# Fitting a helical minibinder to an Aureimonas lysozyme inhibitor domain

How can a helix satisfy a surface of strands and loops that mixes tyrosine rings, small polar side chains, charges and exposed backbone? Each polar group it buries gives up water and needs a new partner. This is the problem posed by the target, a C-type lysozyme inhibitor domain-containing protein from Aureimonas. All structures and binding outcomes here are computed, not measured.

Target sequence: MYRLFAAAILLAPVAASAAPVELDLPGQVQRTSVAYSCSDGVDRTADYINVGENSLAVVDIDGAPIVFVNVMSGSGARYAARQYVWWSKGDSVTLSDEMKTDDAPVTCTQKKA

Starting binder, 63 residues: DVEELYNKLGAAGQQQLRNIIQRYKNGKPLDADALAALFKDFIDFDDDFEDFIYKIIRYVEAA

In silico complex, binder last:
């Protein structure tokens, strides 16, 4: 009585990790991560990244990290990505969609670390 | 009080302040308009702006 041992080749799925995009930008990197509590009930994290001439904020919008660029402002620190504006004044930030005039901006407050 | 004003910026404003100072130390002109925008809601810029700028730069460099 012979038992056939089928050698099952376990093809472990290679977890395709999303490789980070590298930007070849000159300068020292300054990076900080800040948590916010927002008026729409969504907690958000903003990753603020400085490198040389560049100032960025990475914020989740609808479940995807979106890169915002610092732009000119008369007050506070203003970051834009397409129609979205992430605008910081003190420990408060507003997130607005400039294509949706009927929606109130989301107001966020910096969480204590 | 420089420390109090720095803390009022929040983390986003502090990050922008670091960027302005780093660009200045790398040979770019000091962006006085961006500095004024950061502190607009906290200080009156009539007569203390230049003294405040030197103080805040020294504070950030020491931190």
């Amino acid at each position: 009585m012979y038992r056939l041992f089928a050698a099952a080749i376990l093809l472990a799925p290679v977890a395709a990790s999303a490789a980070p995009v590298e930007l070849d930008l000159p300068g020292q990197v300054q990076r900080t991560s800040v948590a916010y509590s927002c008026s729409d009930g969504v907690d958000r994290t903003a990753d603020y990244i400085n490198v040389g001439e560049n100032s960025l904020a990475v914020v989740d919008i609808d479940g995807a990290p979106i890169v915002f660029v610092n732009v000119m402002s008369g007050s506070g620190a203003r970051y834009a990505a397409r129609q979205y504006v992430w605008w910081s004044k003190g420990d408060s930030v507003t997130l607005s969609d400039e294509m949706k005039t009927d929606d109130a901006p989301v107001t966020c407050t910096q969480k204590k670390a | 009080d420089v420390e109090e004003l720095y803390n009022k910026l929040g983390a986003a404003g502090q990050q922008q302040l670091r960027n302005i100072i780093q660009r200045y130390k790398n040979g770019k002109p000091l962006d006085a308009d961006a500095l004024a925008a950061l502190f607009k809601d906290f200080i009156d810029f009539d007569d203390d702006f230049e003294d405040f700028i030197y103080k805040i730069i020294r504070y950030v460099e020491a931190a």

Each trial edits the incumbent, the best design so far. Residues belong to the binder unless marked as the target's.

## 1. L9S, A12S, L38Y

A12, in helix 2, rests against target Y48. Loop residue L9 grazes target G90 and D91, and L38, in helix 3, grazes target G76 and A77. Scoring these edits suggests much poorer predicted binding. No reliable complex emerges, so the contacts cannot say which edit is responsible.

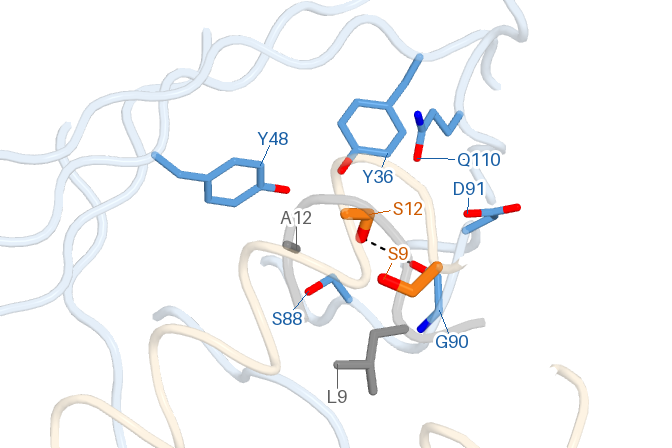
A12S and L9S near target Y48, G90 and D91, with old side chains gray, new ones orange and target residues blue. Here and below, any dashes link polar atoms that lie close in one sampled model; the text counts only contacts that most of the models share.

## 2. A12Y, Q22N, A37N

A12 meets target Y48, and Q22, in helix 2, brushes target Q28, Q30 and G52. A37, in helix 3, lies against target G74 and S75 and shares a backbone hydrogen bond with target G76. Scoring places the variant far below the incumbent. Its position on the target is uncertain, and enlarging either alanine could crowd the interface.

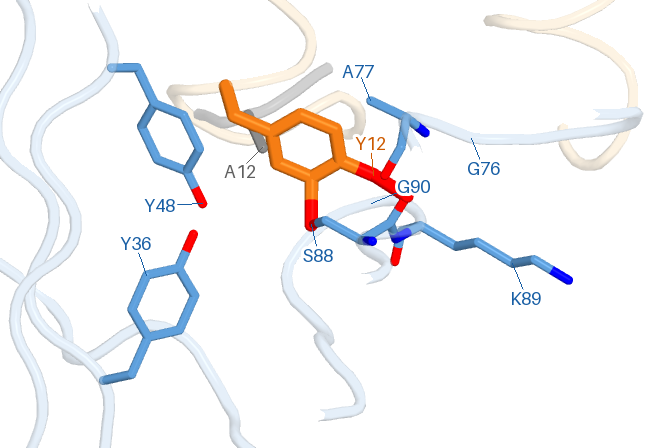
A12Y near target Y36, Y48 and S88.

## 3. R58D

R58, in helix 4, has no lasting target contact. The computed binding outlook is likely neutral, and the incumbent stays. Aspartate finds no partner either, which probably explains why the charge reversal matters so little.

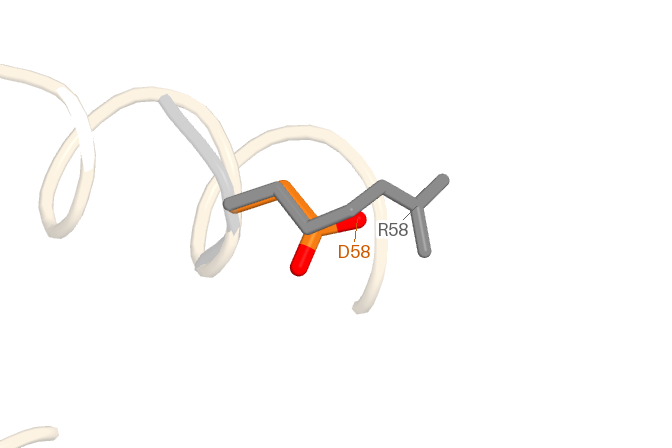
R58D, with no target residue close enough to draw.

## 4. R18Q, A37V, L38A

R18, in helix 2, skims target Q30, T32 and N50. A37 sits on the target's G74–G76 loop, which L38 only brushes. Seemingly, the variant's predicted affinity is far lower than the incumbent's. It has no dependable pose. Branched valine may obstruct the backbone bond at position 37, though that edit is not isolated.

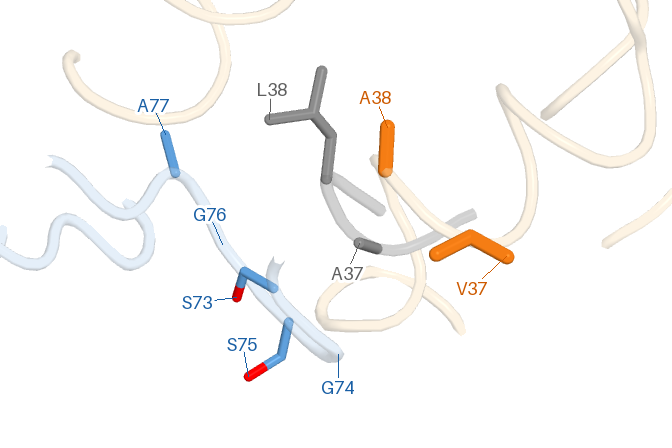
A37V and L38A, laid onto the earlier design's pose, beside target S73 through A77.

## 5. L9I, Q22R, L38K

All three old residues make glancing contacts, including L9 with target G90, Q22 with target G52 and L38 with target G76. The predicted effect is much weaker binding. No trustworthy contacts remain to explain it, although lysine replacing leucine could disturb the binder's own packing.

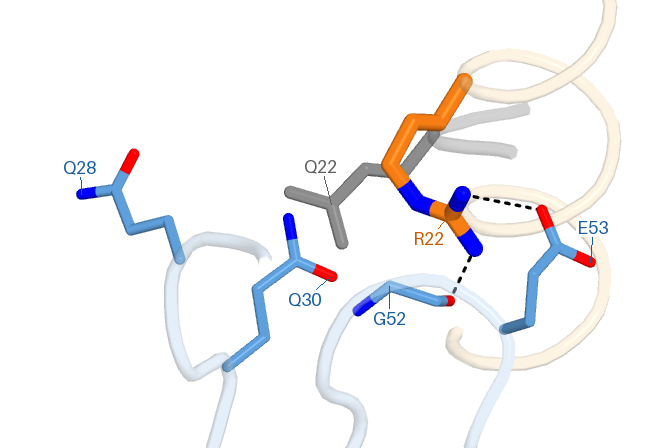
Q22R near target Q28, Q30, G52 and E53.

## 6. A12V, K40E, D41L

A12 touches target Y48. K40, in helix 3, grazes target G74 and S75, and loop residue D41 grazes target K89. The variant's modelled binding greatly underperforms the incumbent's. Again no pose is reliable. Every enlargement of A12 so far accompanies a collapse, hinting at limited room.

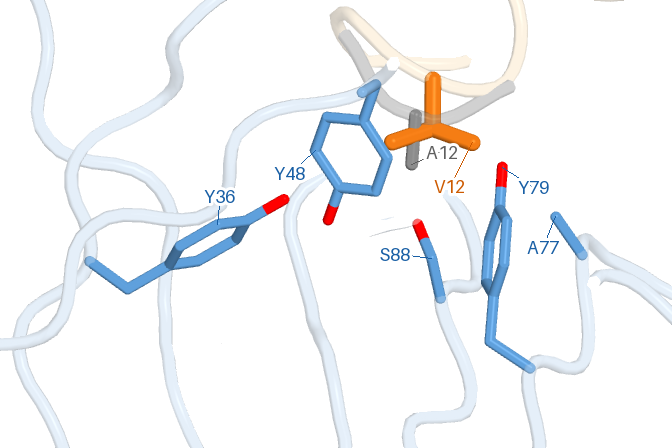
A12V near target Y48, Y79 and S88.

## 7. A12G, G13E, K28R

A12 leans on target Y48, neighbouring G13 just reaches target S88, and loop residue K28 lies against target E53. Scoring these edits suggests better predicted binding, and the variant becomes the incumbent.

The G12 backbone now hydrogen-bonds to target Y79 and S88. E13 fits against target G76, A77, S88 and K89, and both E13 and G10 bond to the backbone of target G90. R28 forms a salt bridge with target E53, while Q16 loses its hydrogen bond to target S55. Removing a methyl group plausibly lets the helix settle closer, but the credit cannot be divided among the edits.

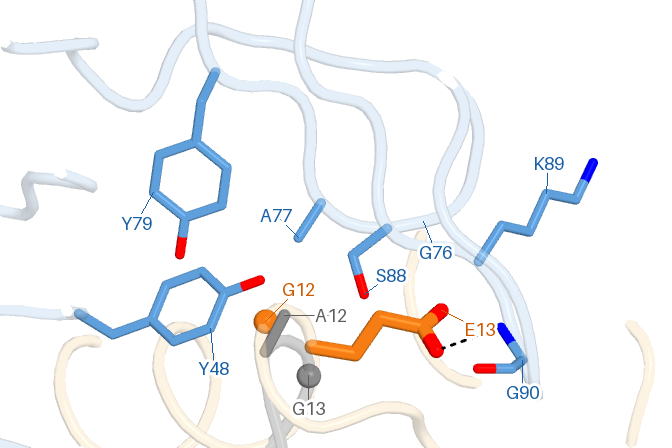
A12G and G13E near target Y79, S88, K89 and G90.

## 8. L9Y, Q16H, A37F

L9 brushes target G90, Q16 in helix 2 rests on target N70 and A77, and A37 holds the target's G74–G76 loop. Scoring puts this variant far below the incumbent. The complex is unresolved, perhaps because a rigid ring fits poorly at position 16 or 37.

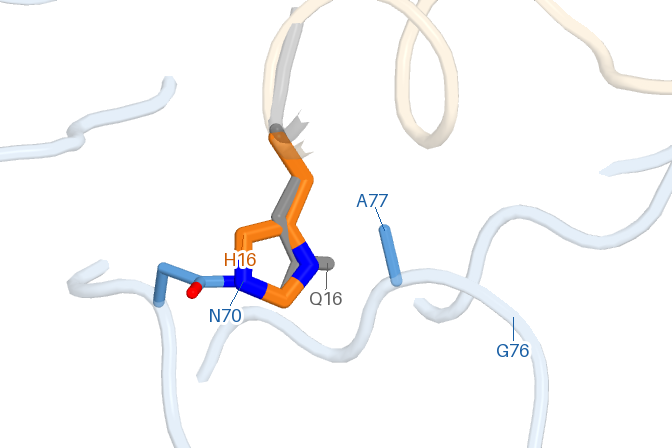
Q16H near target N70, G76 and A77.

## 9. E13I, Q16G, K40E

E13 bonds to target G90, and Q16 covers target N70 and A77. K40 now touches target S75 and hydrogen-bonds to the backbone of target G74. The computed binding outlook is likely very negative. No credible pose results, possibly because the edits remove hydrogen bonding and packing together.

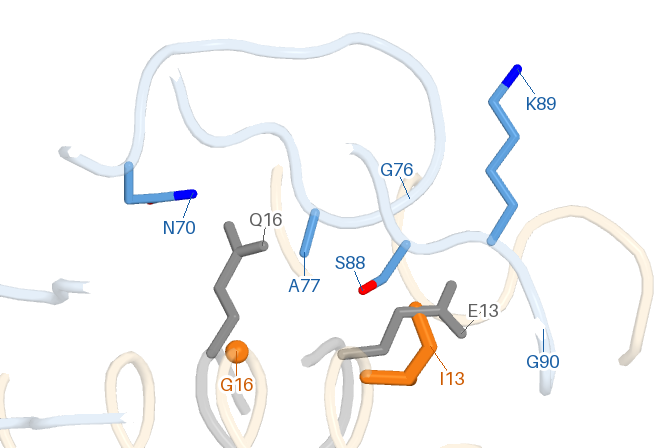
E13I and Q16G near target N70, A77, K89 and G90.

## 10. K25A

K25, in helix 2, makes no persistent target contact. Predicted affinity seems about the same, and the edit is not kept. Alanine is equally unengaged, suggesting a position outside the interface.

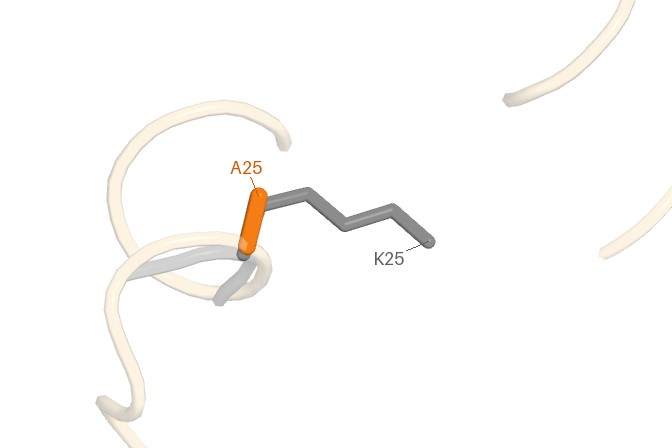
K25A, with no target residue within drawing range.

## 11. Q15N

Q15, in helix 2, lies against target Y48 and N50 and hydrogen-bonds to the backbone of target Q30 and Y48. The predicted effect of Q15N is stronger binding, and the edit joins the incumbent.

N15 trades those bonds for hydrogen bonds to target N50, S55 and Y79, keeping its contact with target Y48 and its own backbone bond to target N50. Nearby, A11 gains contact with target Y48, the E13 backbone bonds to target S88, and R18 bonds to target T32. One methylene shorter, the side chain apparently places its amide better among these polar groups.

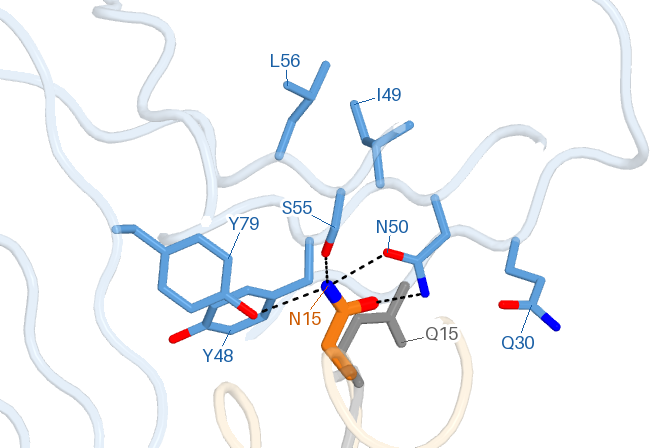
Q15N among target Y48, N50, S55 and Y79.

## 12. R23F

R23, in helix 2, lies along target E53 and forms a salt bridge with it. The variant is predicted to underperform the incumbent. Phenylalanine still touches that glutamate but cannot pair with its charge, the probable cost. Other contacts shift too: N19 moves a hydrogen bond from the backbone of target G52 to that of target E53, and E13 loses its backbone bond to target S88.

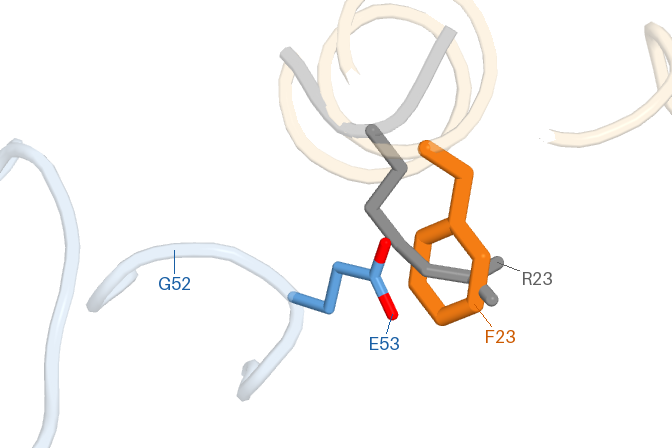
R23F beside target G52 and E53.

## 13. G12V

The G12 backbone hydrogen-bonds to target Y79 and S88. Scoring G12V suggests far poorer modelled binding. This edit alone abolishes any reliable pose, supporting the inference that a bulky side chain here blocks the backbone's approach.

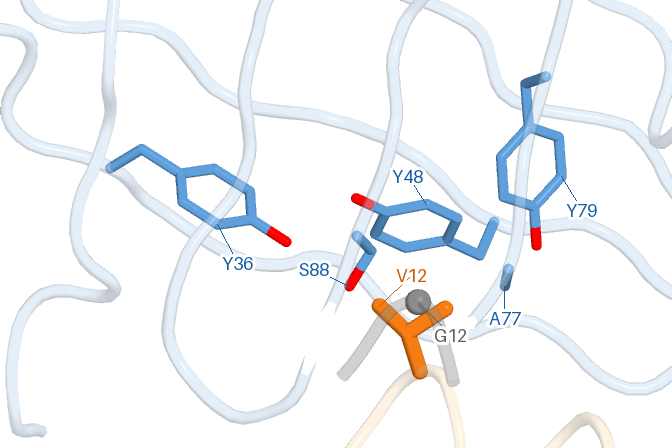
G12V near target Y48, Y79 and S88.

## 14. V2M, L5V, Q16V

V2 and L5, in helix 1, lack stable target contacts. Q16 rests on target N70 and A77 and, in this incumbent, hydrogen-bonds to the former. Scoring places the variant above the incumbent, so all three edits carry forward.

V16 keeps the packing without the hydrogen bond, M2 and V5 stay unengaged, and L38 eases off target G76. A compact nonpolar group may be cheaper to bury, but no new contact explains the gain, and helix 1 could contribute indirectly.

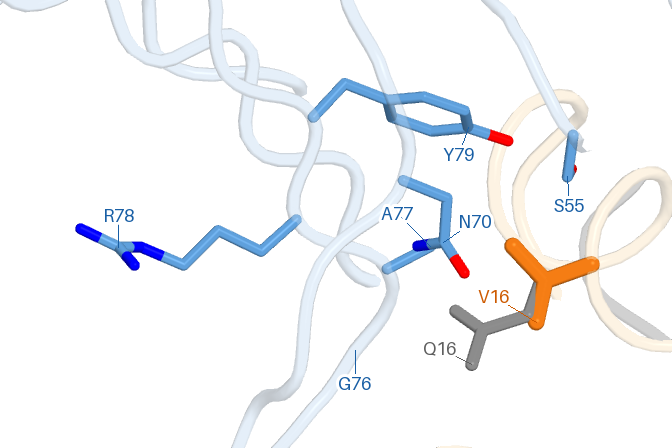
Q16V near target S55, N70, A77 and Y79.

## 15. E13Q, R18Q, L38F

E13 nestles against target G76, A77, S88 and K89, R18 bonds to target T32, and L38 skims target G76. The predicted binding outlook is strongly negative.

Q13 keeps most contacts but loses the backbone bond to target S88, and Q18 releases target T32. F38 presses on target G76 and A77, while V16 loses target A77 and N19 its bond to target N54. Lost hydrogen bonds, lost negative charge near target K89 and crowding by phenylalanine are all plausible causes.

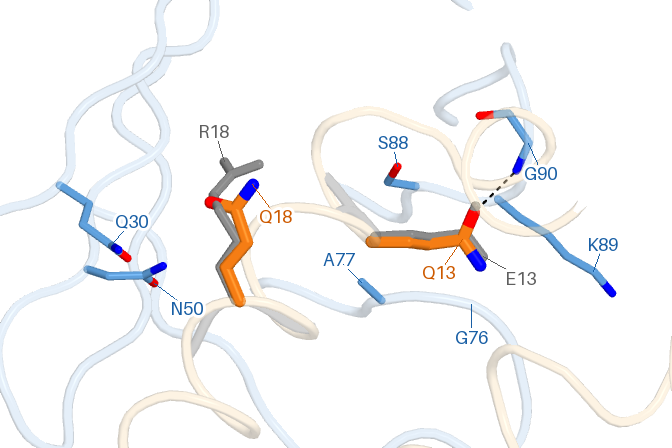
E13Q and R18Q near target Q30, N50, S88 and K89.

## 16. F42V, D47G, I53V

Loop residues F42 and D47, and I53 in helix 4, have no regular target partners. Modelled affinity appears unchanged, and the incumbent stays. The replacements also remain off the interface, the likely reason.

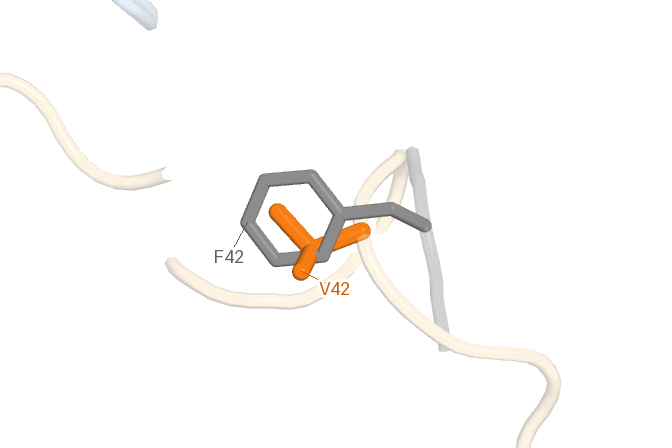
F42V, with no target residue near enough to show.

## 17. R23G

R23 forms its salt bridge with target E53. The expected effect of R23G is weaker binding. Glycine loses that contact, and N19 loses its bond to the backbone of target N54. Since phenylalanine also falls short, charge pairing probably matters beyond simple bulk.

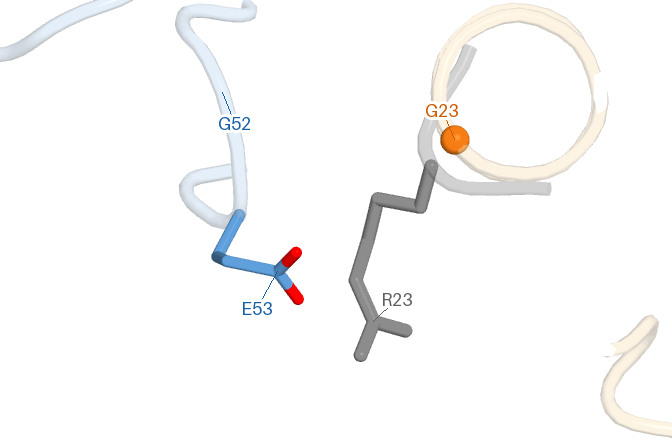
R23G beside target G52 and E53.

## What this target wants

The best design comes from trial 14 and carries V2M, L5V, A12G, G13E, Q15N, Q16V and K28R. It is predicted to bind far better than the start, with a confidently modelled interface.

Final sequence: DMEEVYNKLGAGEQNVLRNIIQRYKNGRPLDADALAALFKDFIDFDDDFEDFIYKIIRYVEAA

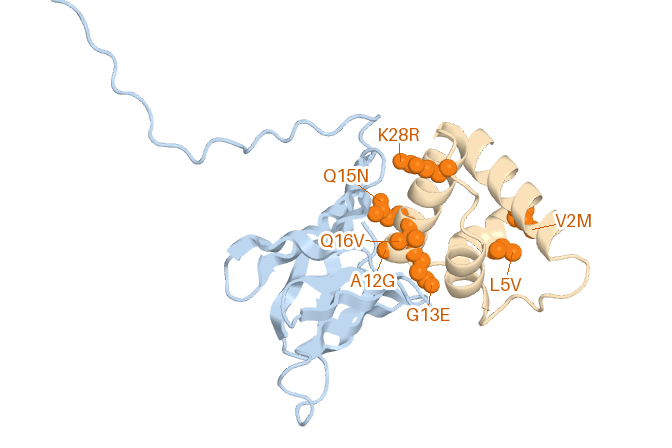
The final complex, with the target pale blue, the binder pale orange and side chains that differ from the start as orange spheres.

The predictions favor a closely seated helix 2. That means alanine at 11 against target V34 and Y48, glycine at 12 beside target Y79 and S88, and a short amide at 15 for target N50, S55 and Y79. Glutamate at 13 and valine at 16 fit well, though neither is tested alone. R18 and N19 extend the hydrogen bonding, arginines at 23 and 28 pair with target E53, and small A37 bonds backbone to backbone with target G76.

The predictions most clearly disfavor bulk at 12 and loss of the positive charge at 23. Enlarging A37 or replacing L9 or L38 also looks risky, on evidence from combined edits only. The edits tried away from the interface at 25, 42, 47, 53 and 58 leave expected binding about the same.